Researcher: The target is a HEPN domain-containing protein from Cytophagales, or possibly one domain of it.

Target sequence: MAFDPRTLINVSKELQTGTTEAHYRSIINRAYYGAFGYIRNKLSIFVDTGSVHMEVIKTLANSESVNKRKISKRLETLFKKRKDADYKHNEQVKLHNCKFCIDEAEDLVKLFDEVD

Starting minibinder: QSEKEKIKELSKEFYRLVEAYKELLEESGASEERKEAIEKFLEKYMDKVYESDDLEEVKKLIRLFKELVEKFLQ

Modeller: Every structure and binding effect here is a computer prediction, not a measurement.

Researcher: What does E43->D, in the binder's second helix, do?

Modeller: The starting design has no reliable pose, so E43 has no contacts to describe. The mutant is predicted to bind far better and becomes the running best. D43 forms a salt bridge with the target's K94 and rests against its H96. Aspartate is one carbon shorter than glutamate, which may put the charge where this site can use it.

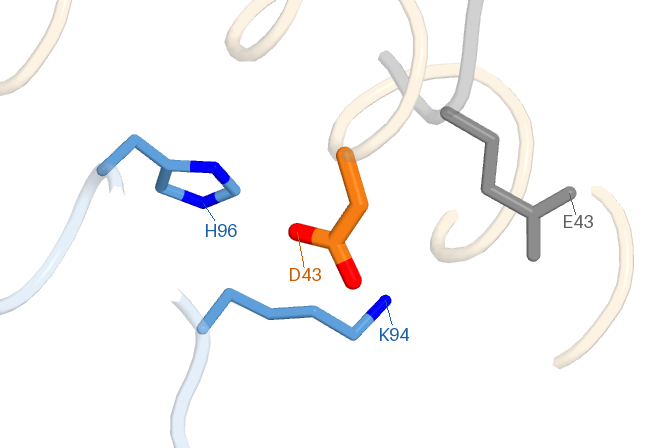
E43->D beside the target's K94 and H96, with the old side chain in gray, the new one in orange and target residues in blue. In every panel, a dashed line is a polar contact in that particular model; the text follows the consensus of the predictions, so the two can differ.

Researcher: With D43 in place, what about Y50->L on the same helix?

Modeller: Y50 lies against the target's H96, K99 and F100. Predicted binding is far worse with leucine, so tyrosine stays. L50 reaches only H96, and the binder's D43 loses its own contact with that histidine. Leucine is probably too small to cover what the aromatic ring spans.

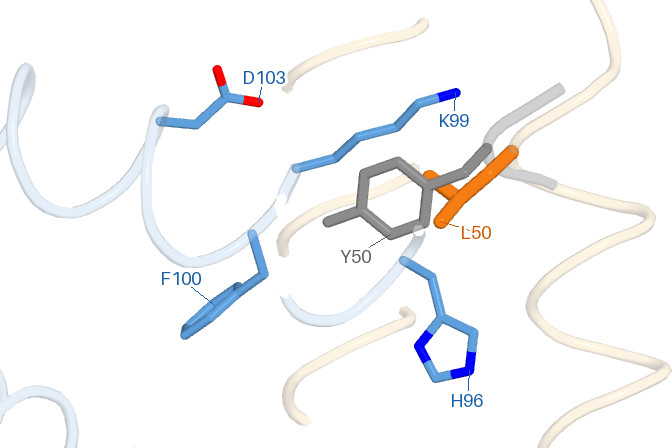
Y50->L with the target's H96, K99, F100 and D103.

Researcher: And E19->D in the first helix, together with D47->S in the second?

Modeller: E19 makes a salt bridge with the target's K81, and D47 hydrogen-bonds to its H96. The pair leaves predicted binding about the same and is not kept. D19 and S47 preserve those same interactions, which likely explains why little changes.

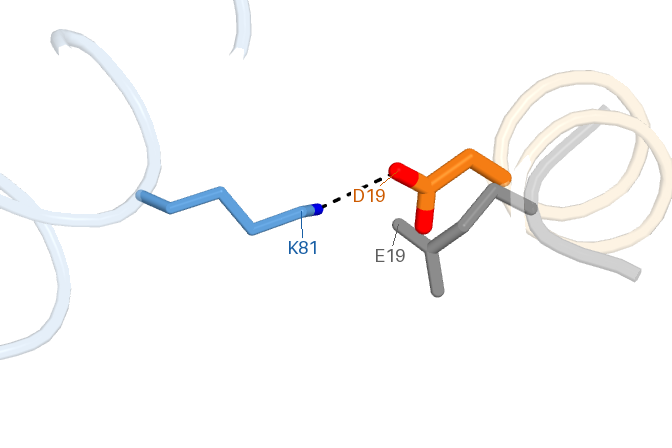
E19->D and the target's K81.

Researcher: What happens with D43->A?

Modeller: D43 pairs with the target's K94 and touches H96. This mutant is predicted to bind far worse, and aspartate stays. No trustworthy pose remains, so its contacts cannot be read. With glutamate also failing to give one, the position seems to need both a polar group and a particular length.

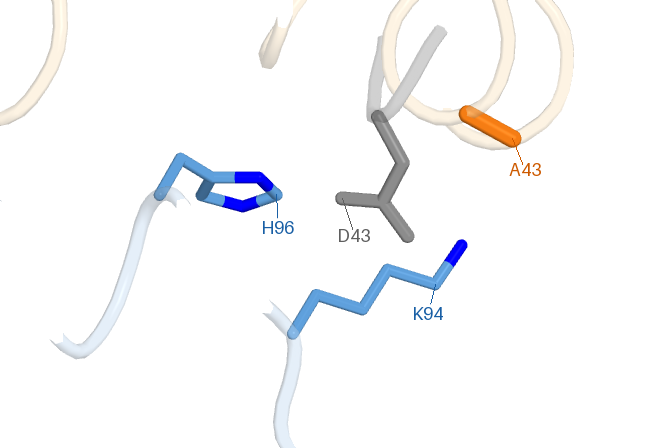
D43->A near the target's K94 and H96.

Researcher: How does K8->Q fare, early in the first helix?

Modeller: K8 runs along the target's D103 and forms a salt bridge with D107. Glutamine is predicted to bind worse and is dropped. Q8 only grazes D103, and the bridge is gone. These two acids probably favor a long, positively charged partner.

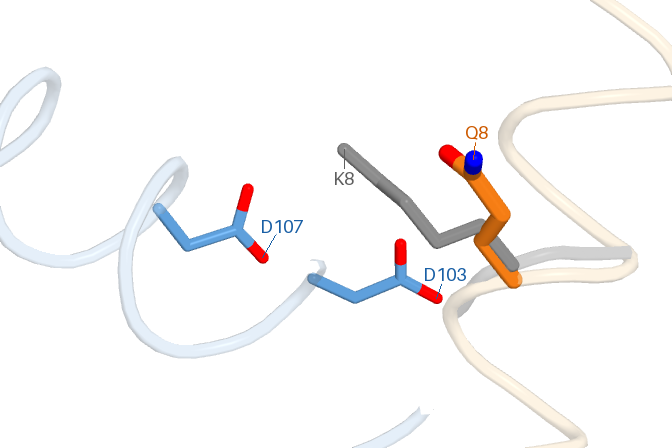
K8->Q facing the target's D103 and D107.

Researcher: One turn along, what about K12->I?

Modeller: K12 packs against the target's F100 and D103 and bridges to E104 and D107, though it also sits near the positive R74. The prediction is worse binding, so lysine remains. I12 keeps F100 and D103 but loses both salt bridges, and the binder's R16 comes away from F100. A short, branched side chain apparently offers too little in exchange.

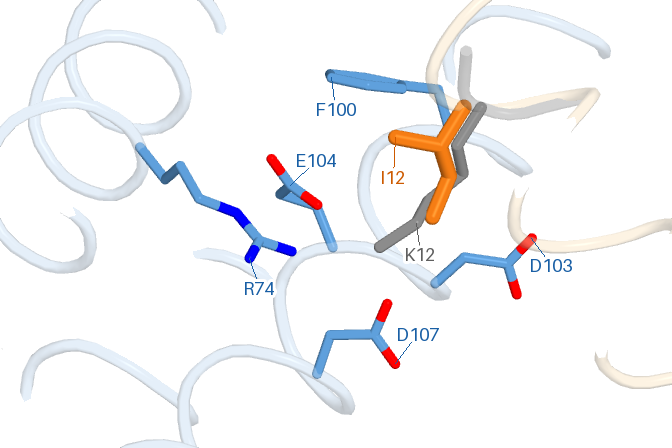
K12->I among the target's R74, F100, D103, E104 and D107.

Researcher: Suppose E19->D is combined with M46->L?

Modeller: E19 pairs with the target's K81, while M46, on the second helix, leans on its H96. Together they are predicted to bind better, and both enter the running best. D19 and L46 keep the same partners, and the binder's Y15 loses a hydrogen bond to K81, so the contacts do not explain the gain. Neither substitution appears alone, so neither can take the credit.

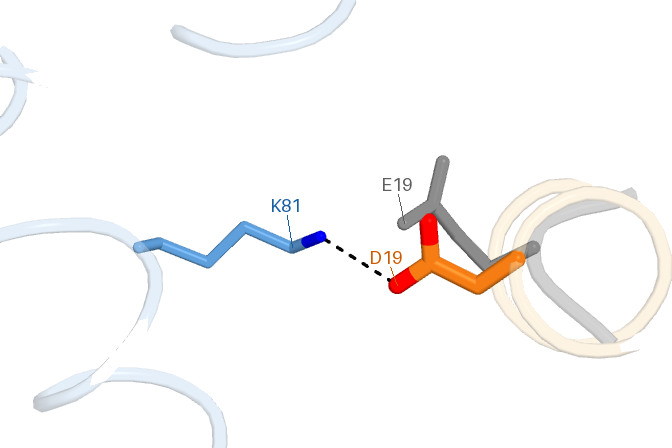
E19->D next to the target's K81.

Researcher: From there, what do D43->Q and D47->I do together?

Modeller: In the running best, D43 touches the target's H96 without the earlier bridge to K94, and D47 hydrogen-bonds to H96. Binding is predicted to be far worse, and both aspartates stay. Q43 now hydrogen-bonds to H96, while I47 merely packs against it. Losing two negative charges near the target's K94 and H96 may be the cost, but the two effects cannot be separated.

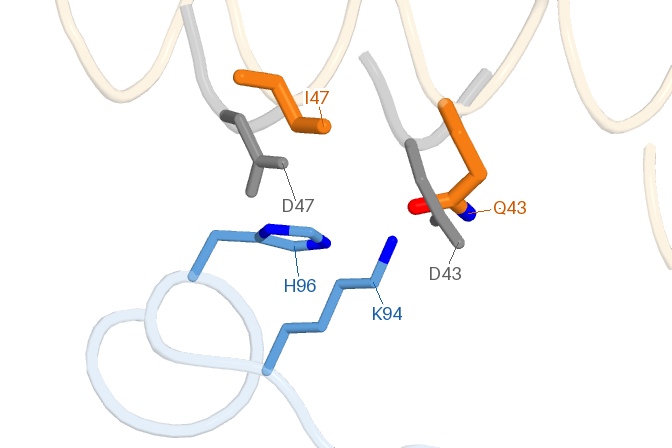
D43->Q and D47->I with the target's K94 and H96.

Researcher: What about K12->M?

Modeller: K12 still touches the target's F100 and D103, bridges to E104 and D107, and lies close to R74. Methionine is predicted to bind better and joins the running best. M12 packs against F100, D103 and E104, and the binder's E9 no longer sits near the like-charged D107. Being long and unbranched, methionine plausibly keeps a reach that isoleucine lacks, while shedding lysine's repulsion from R74.

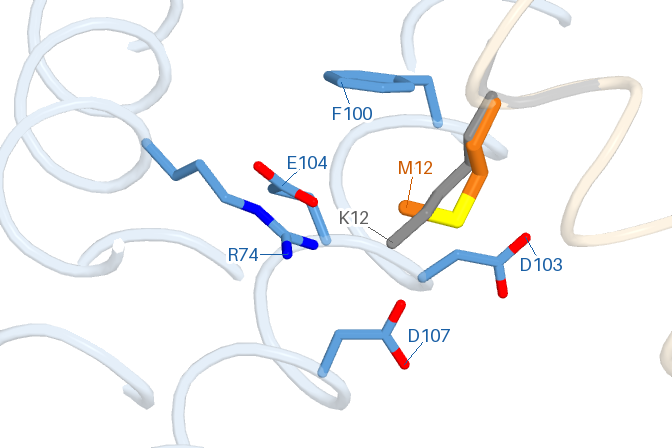
K12->M alongside the target's R74, F100, D103, E104 and D107.

Researcher: And Y15->L with R16->Q, in the middle of the first helix?

Modeller: Y15 contacts the target's K81, H96, N97 and F100, with a hydrogen bond to N97. R16 lies on F100 and bridges to E104, close to the target's R74. The double mutant is predicted to bind far worse and is set aside. It has no dependable pose. Removing a broad ring, its hydroxyl and a salt bridge at once probably strips the center of the interface, though each residue's share is unknown.

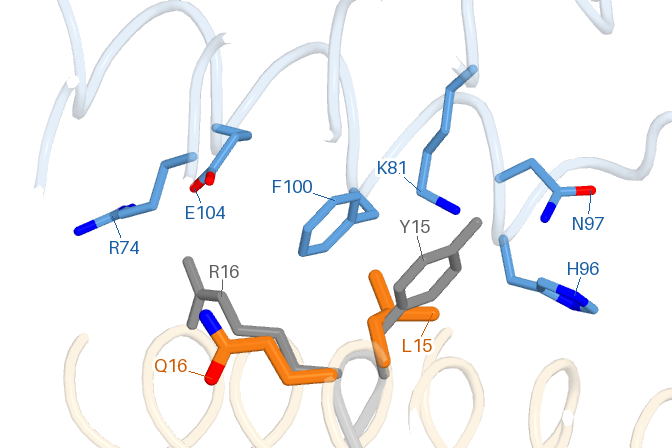
Y15->L and R16->Q laid onto the earlier design's pose, with the target's R74, K81, H96, N97, F100 and E104.

Researcher: How about K8->H plus D47->P?

Modeller: K8 touches the target's D103 and bridges to D107, and D47 hydrogen-bonds to H96. Far worse binding is predicted, so neither is kept. H8 retains D103 but trades the bridge for a hydrogen bond, and P47 only packs against H96.

Other binder residues shift too. Y15 gains a hydrogen bond to H96 but loses packing on K81 and N97, D43 leaves H96, and Y50 picks up F100 and a hydrogen bond to the K99 backbone. Proline may distort the second helix, and histidine is usually uncharged, so either could contribute.

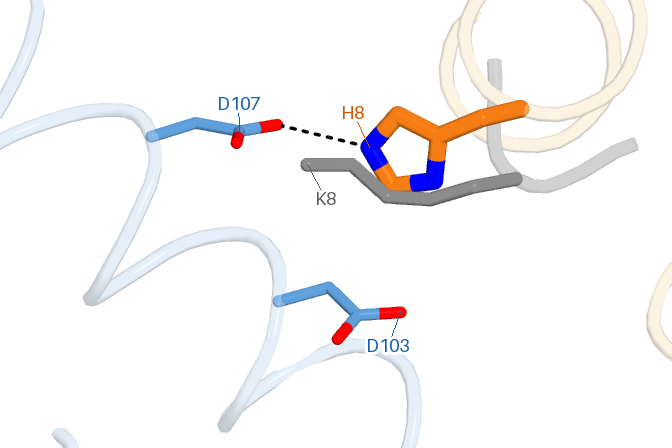
K8->H opposite the target's D103 and D107.

Researcher: What does M12->L give?

Modeller: M12 covers the target's F100, D103 and E104. Leucine is predicted to bind worse, leaving methionine in place. L12 holds F100 and D103 but misses E104, although the binder's Y50 gains a contact with F100. Leucine falls short just as isoleucine does, suggesting that reach matters here beyond hydrophobicity.

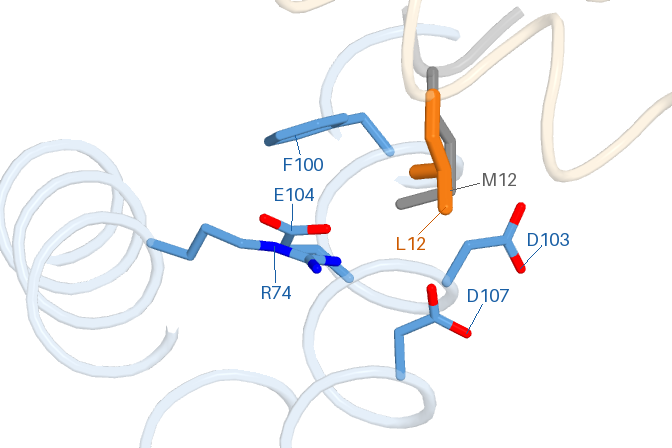
M12->L with the target's R74, F100, D103, E104 and D107.

Researcher: And Y50->K?

Modeller: In the running best, Y50 rests on the target's H96 and K99. Lysine makes predicted binding far worse and is discarded. K50 touches only K99, while the binder's D43 gains a contact with K94. Lysine and leucine each cover just part of the tyrosine's footprint, so the broad ring is probably what counts.

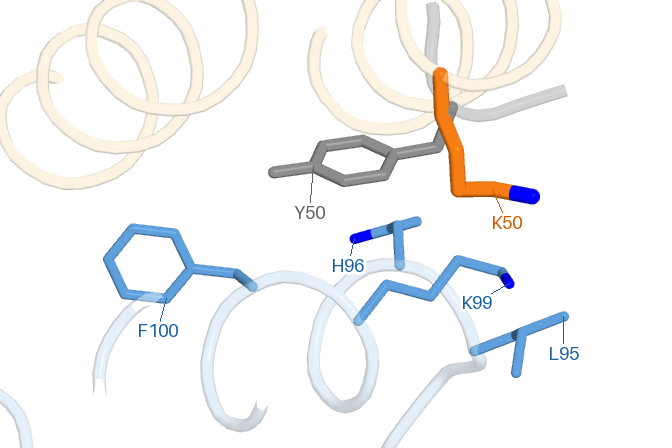
Y50->K near the target's L95, H96, K99 and F100.

Researcher: What comes of D19->N?

Modeller: D19 forms the salt bridge with the target's K81. The mutant is predicted to bind worse, so D19 stays. N19 hardly meets K81. Asparagine is nearly the same size but neutral, and both aspartate and glutamate make the bridge, which points to the charge as the useful feature.

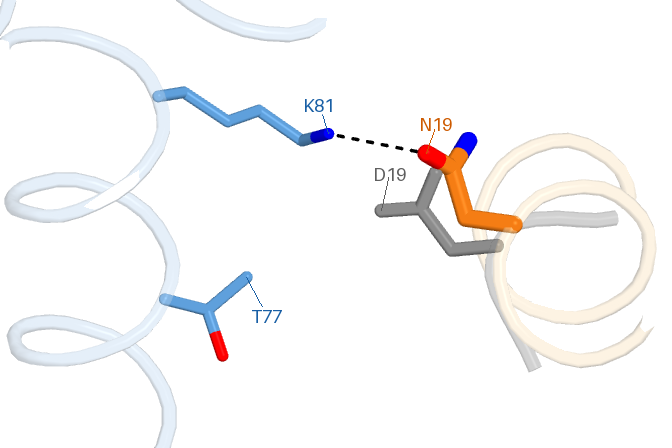
D19->N beside the target's T77 and K81.

Researcher: What about L46->F?

Modeller: L46 sits against the target's H96. With phenylalanine the design is predicted to bind far worse, and leucine is retained. F46 still touches H96, so the contacts do not account for the drop. The rigid ring may be too bulky for a space that accepts leucine or methionine.

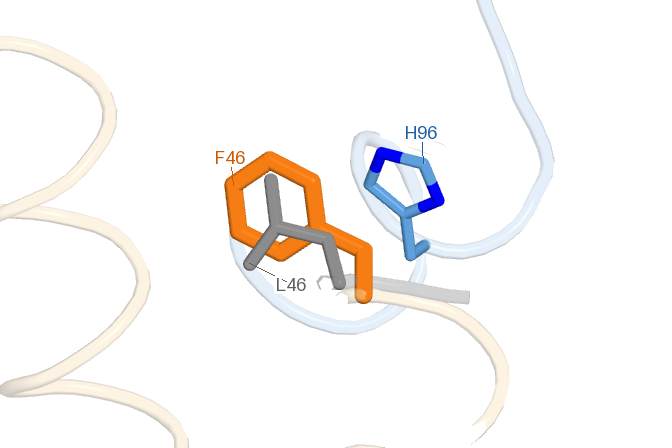
L46->F against the target's H96.

Researcher: And K8->E?

Modeller: K8 lies along the target's D103 and pairs with D107. Reversing the charge gives worse predicted binding, so lysine stays. E8 still touches D103, but puts one acid beside another and loses the bridge to D107. Like the glutamine result, this suggests that the patch prefers a positive charge.

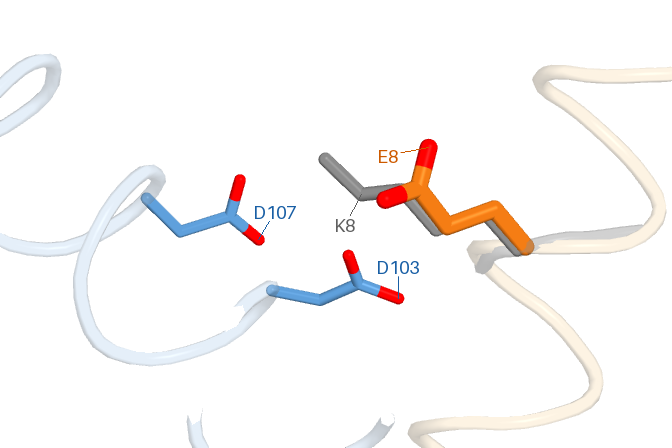
K8->E with the target's D103 and D107.

Researcher: Which design comes out best overall?

Modeller: The one carrying K12->M, E19->D, E43->D and M46->L. It is predicted to bind far better than the start, and its modelled interface is confident.

Final sequence: QSEKEKIKELSMEFYRLVDAYKELLEESGASEERKEAIEKFLDKYLDKVYESDDLEEVKKLIRLFKELVEKFLQ

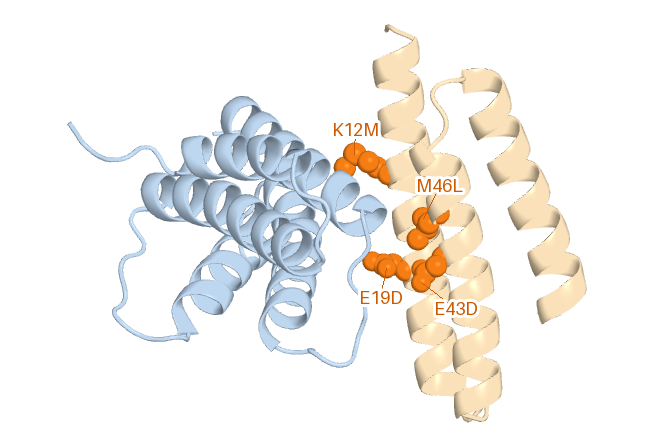
The whole final complex, with the target in pale blue, the binder in pale orange and side chains that differ from the start as orange spheres.

Researcher: So what does this target want from a binder?

Modeller: On the binder's first helix, the predictions favor a positive charge at 8 for the target's D103 and D107, a long, unbranched methionine at 12 across F100, D103 and E104, and an acid at 19 for K81. They also favor keeping Y15 and R16, judged only as a pair, which between them span the target's K81, H96, N97, F100 and E104.

On the second helix, they favor surrounding the target's H96 with aspartate at 43, a medium aliphatic residue such as leucine at 46, and tyrosine at 50, which also reaches K99. Position 47 seems to suit a small hydrogen-bonding residue, though it only changes alongside other substitutions.

They argue against losing the charge at 8 or 19, branched side chains at 12, glutamate or alanine at 43, phenylalanine at 46, and leucine or lysine at 50. Proline at 47, within the helix, is also suspect.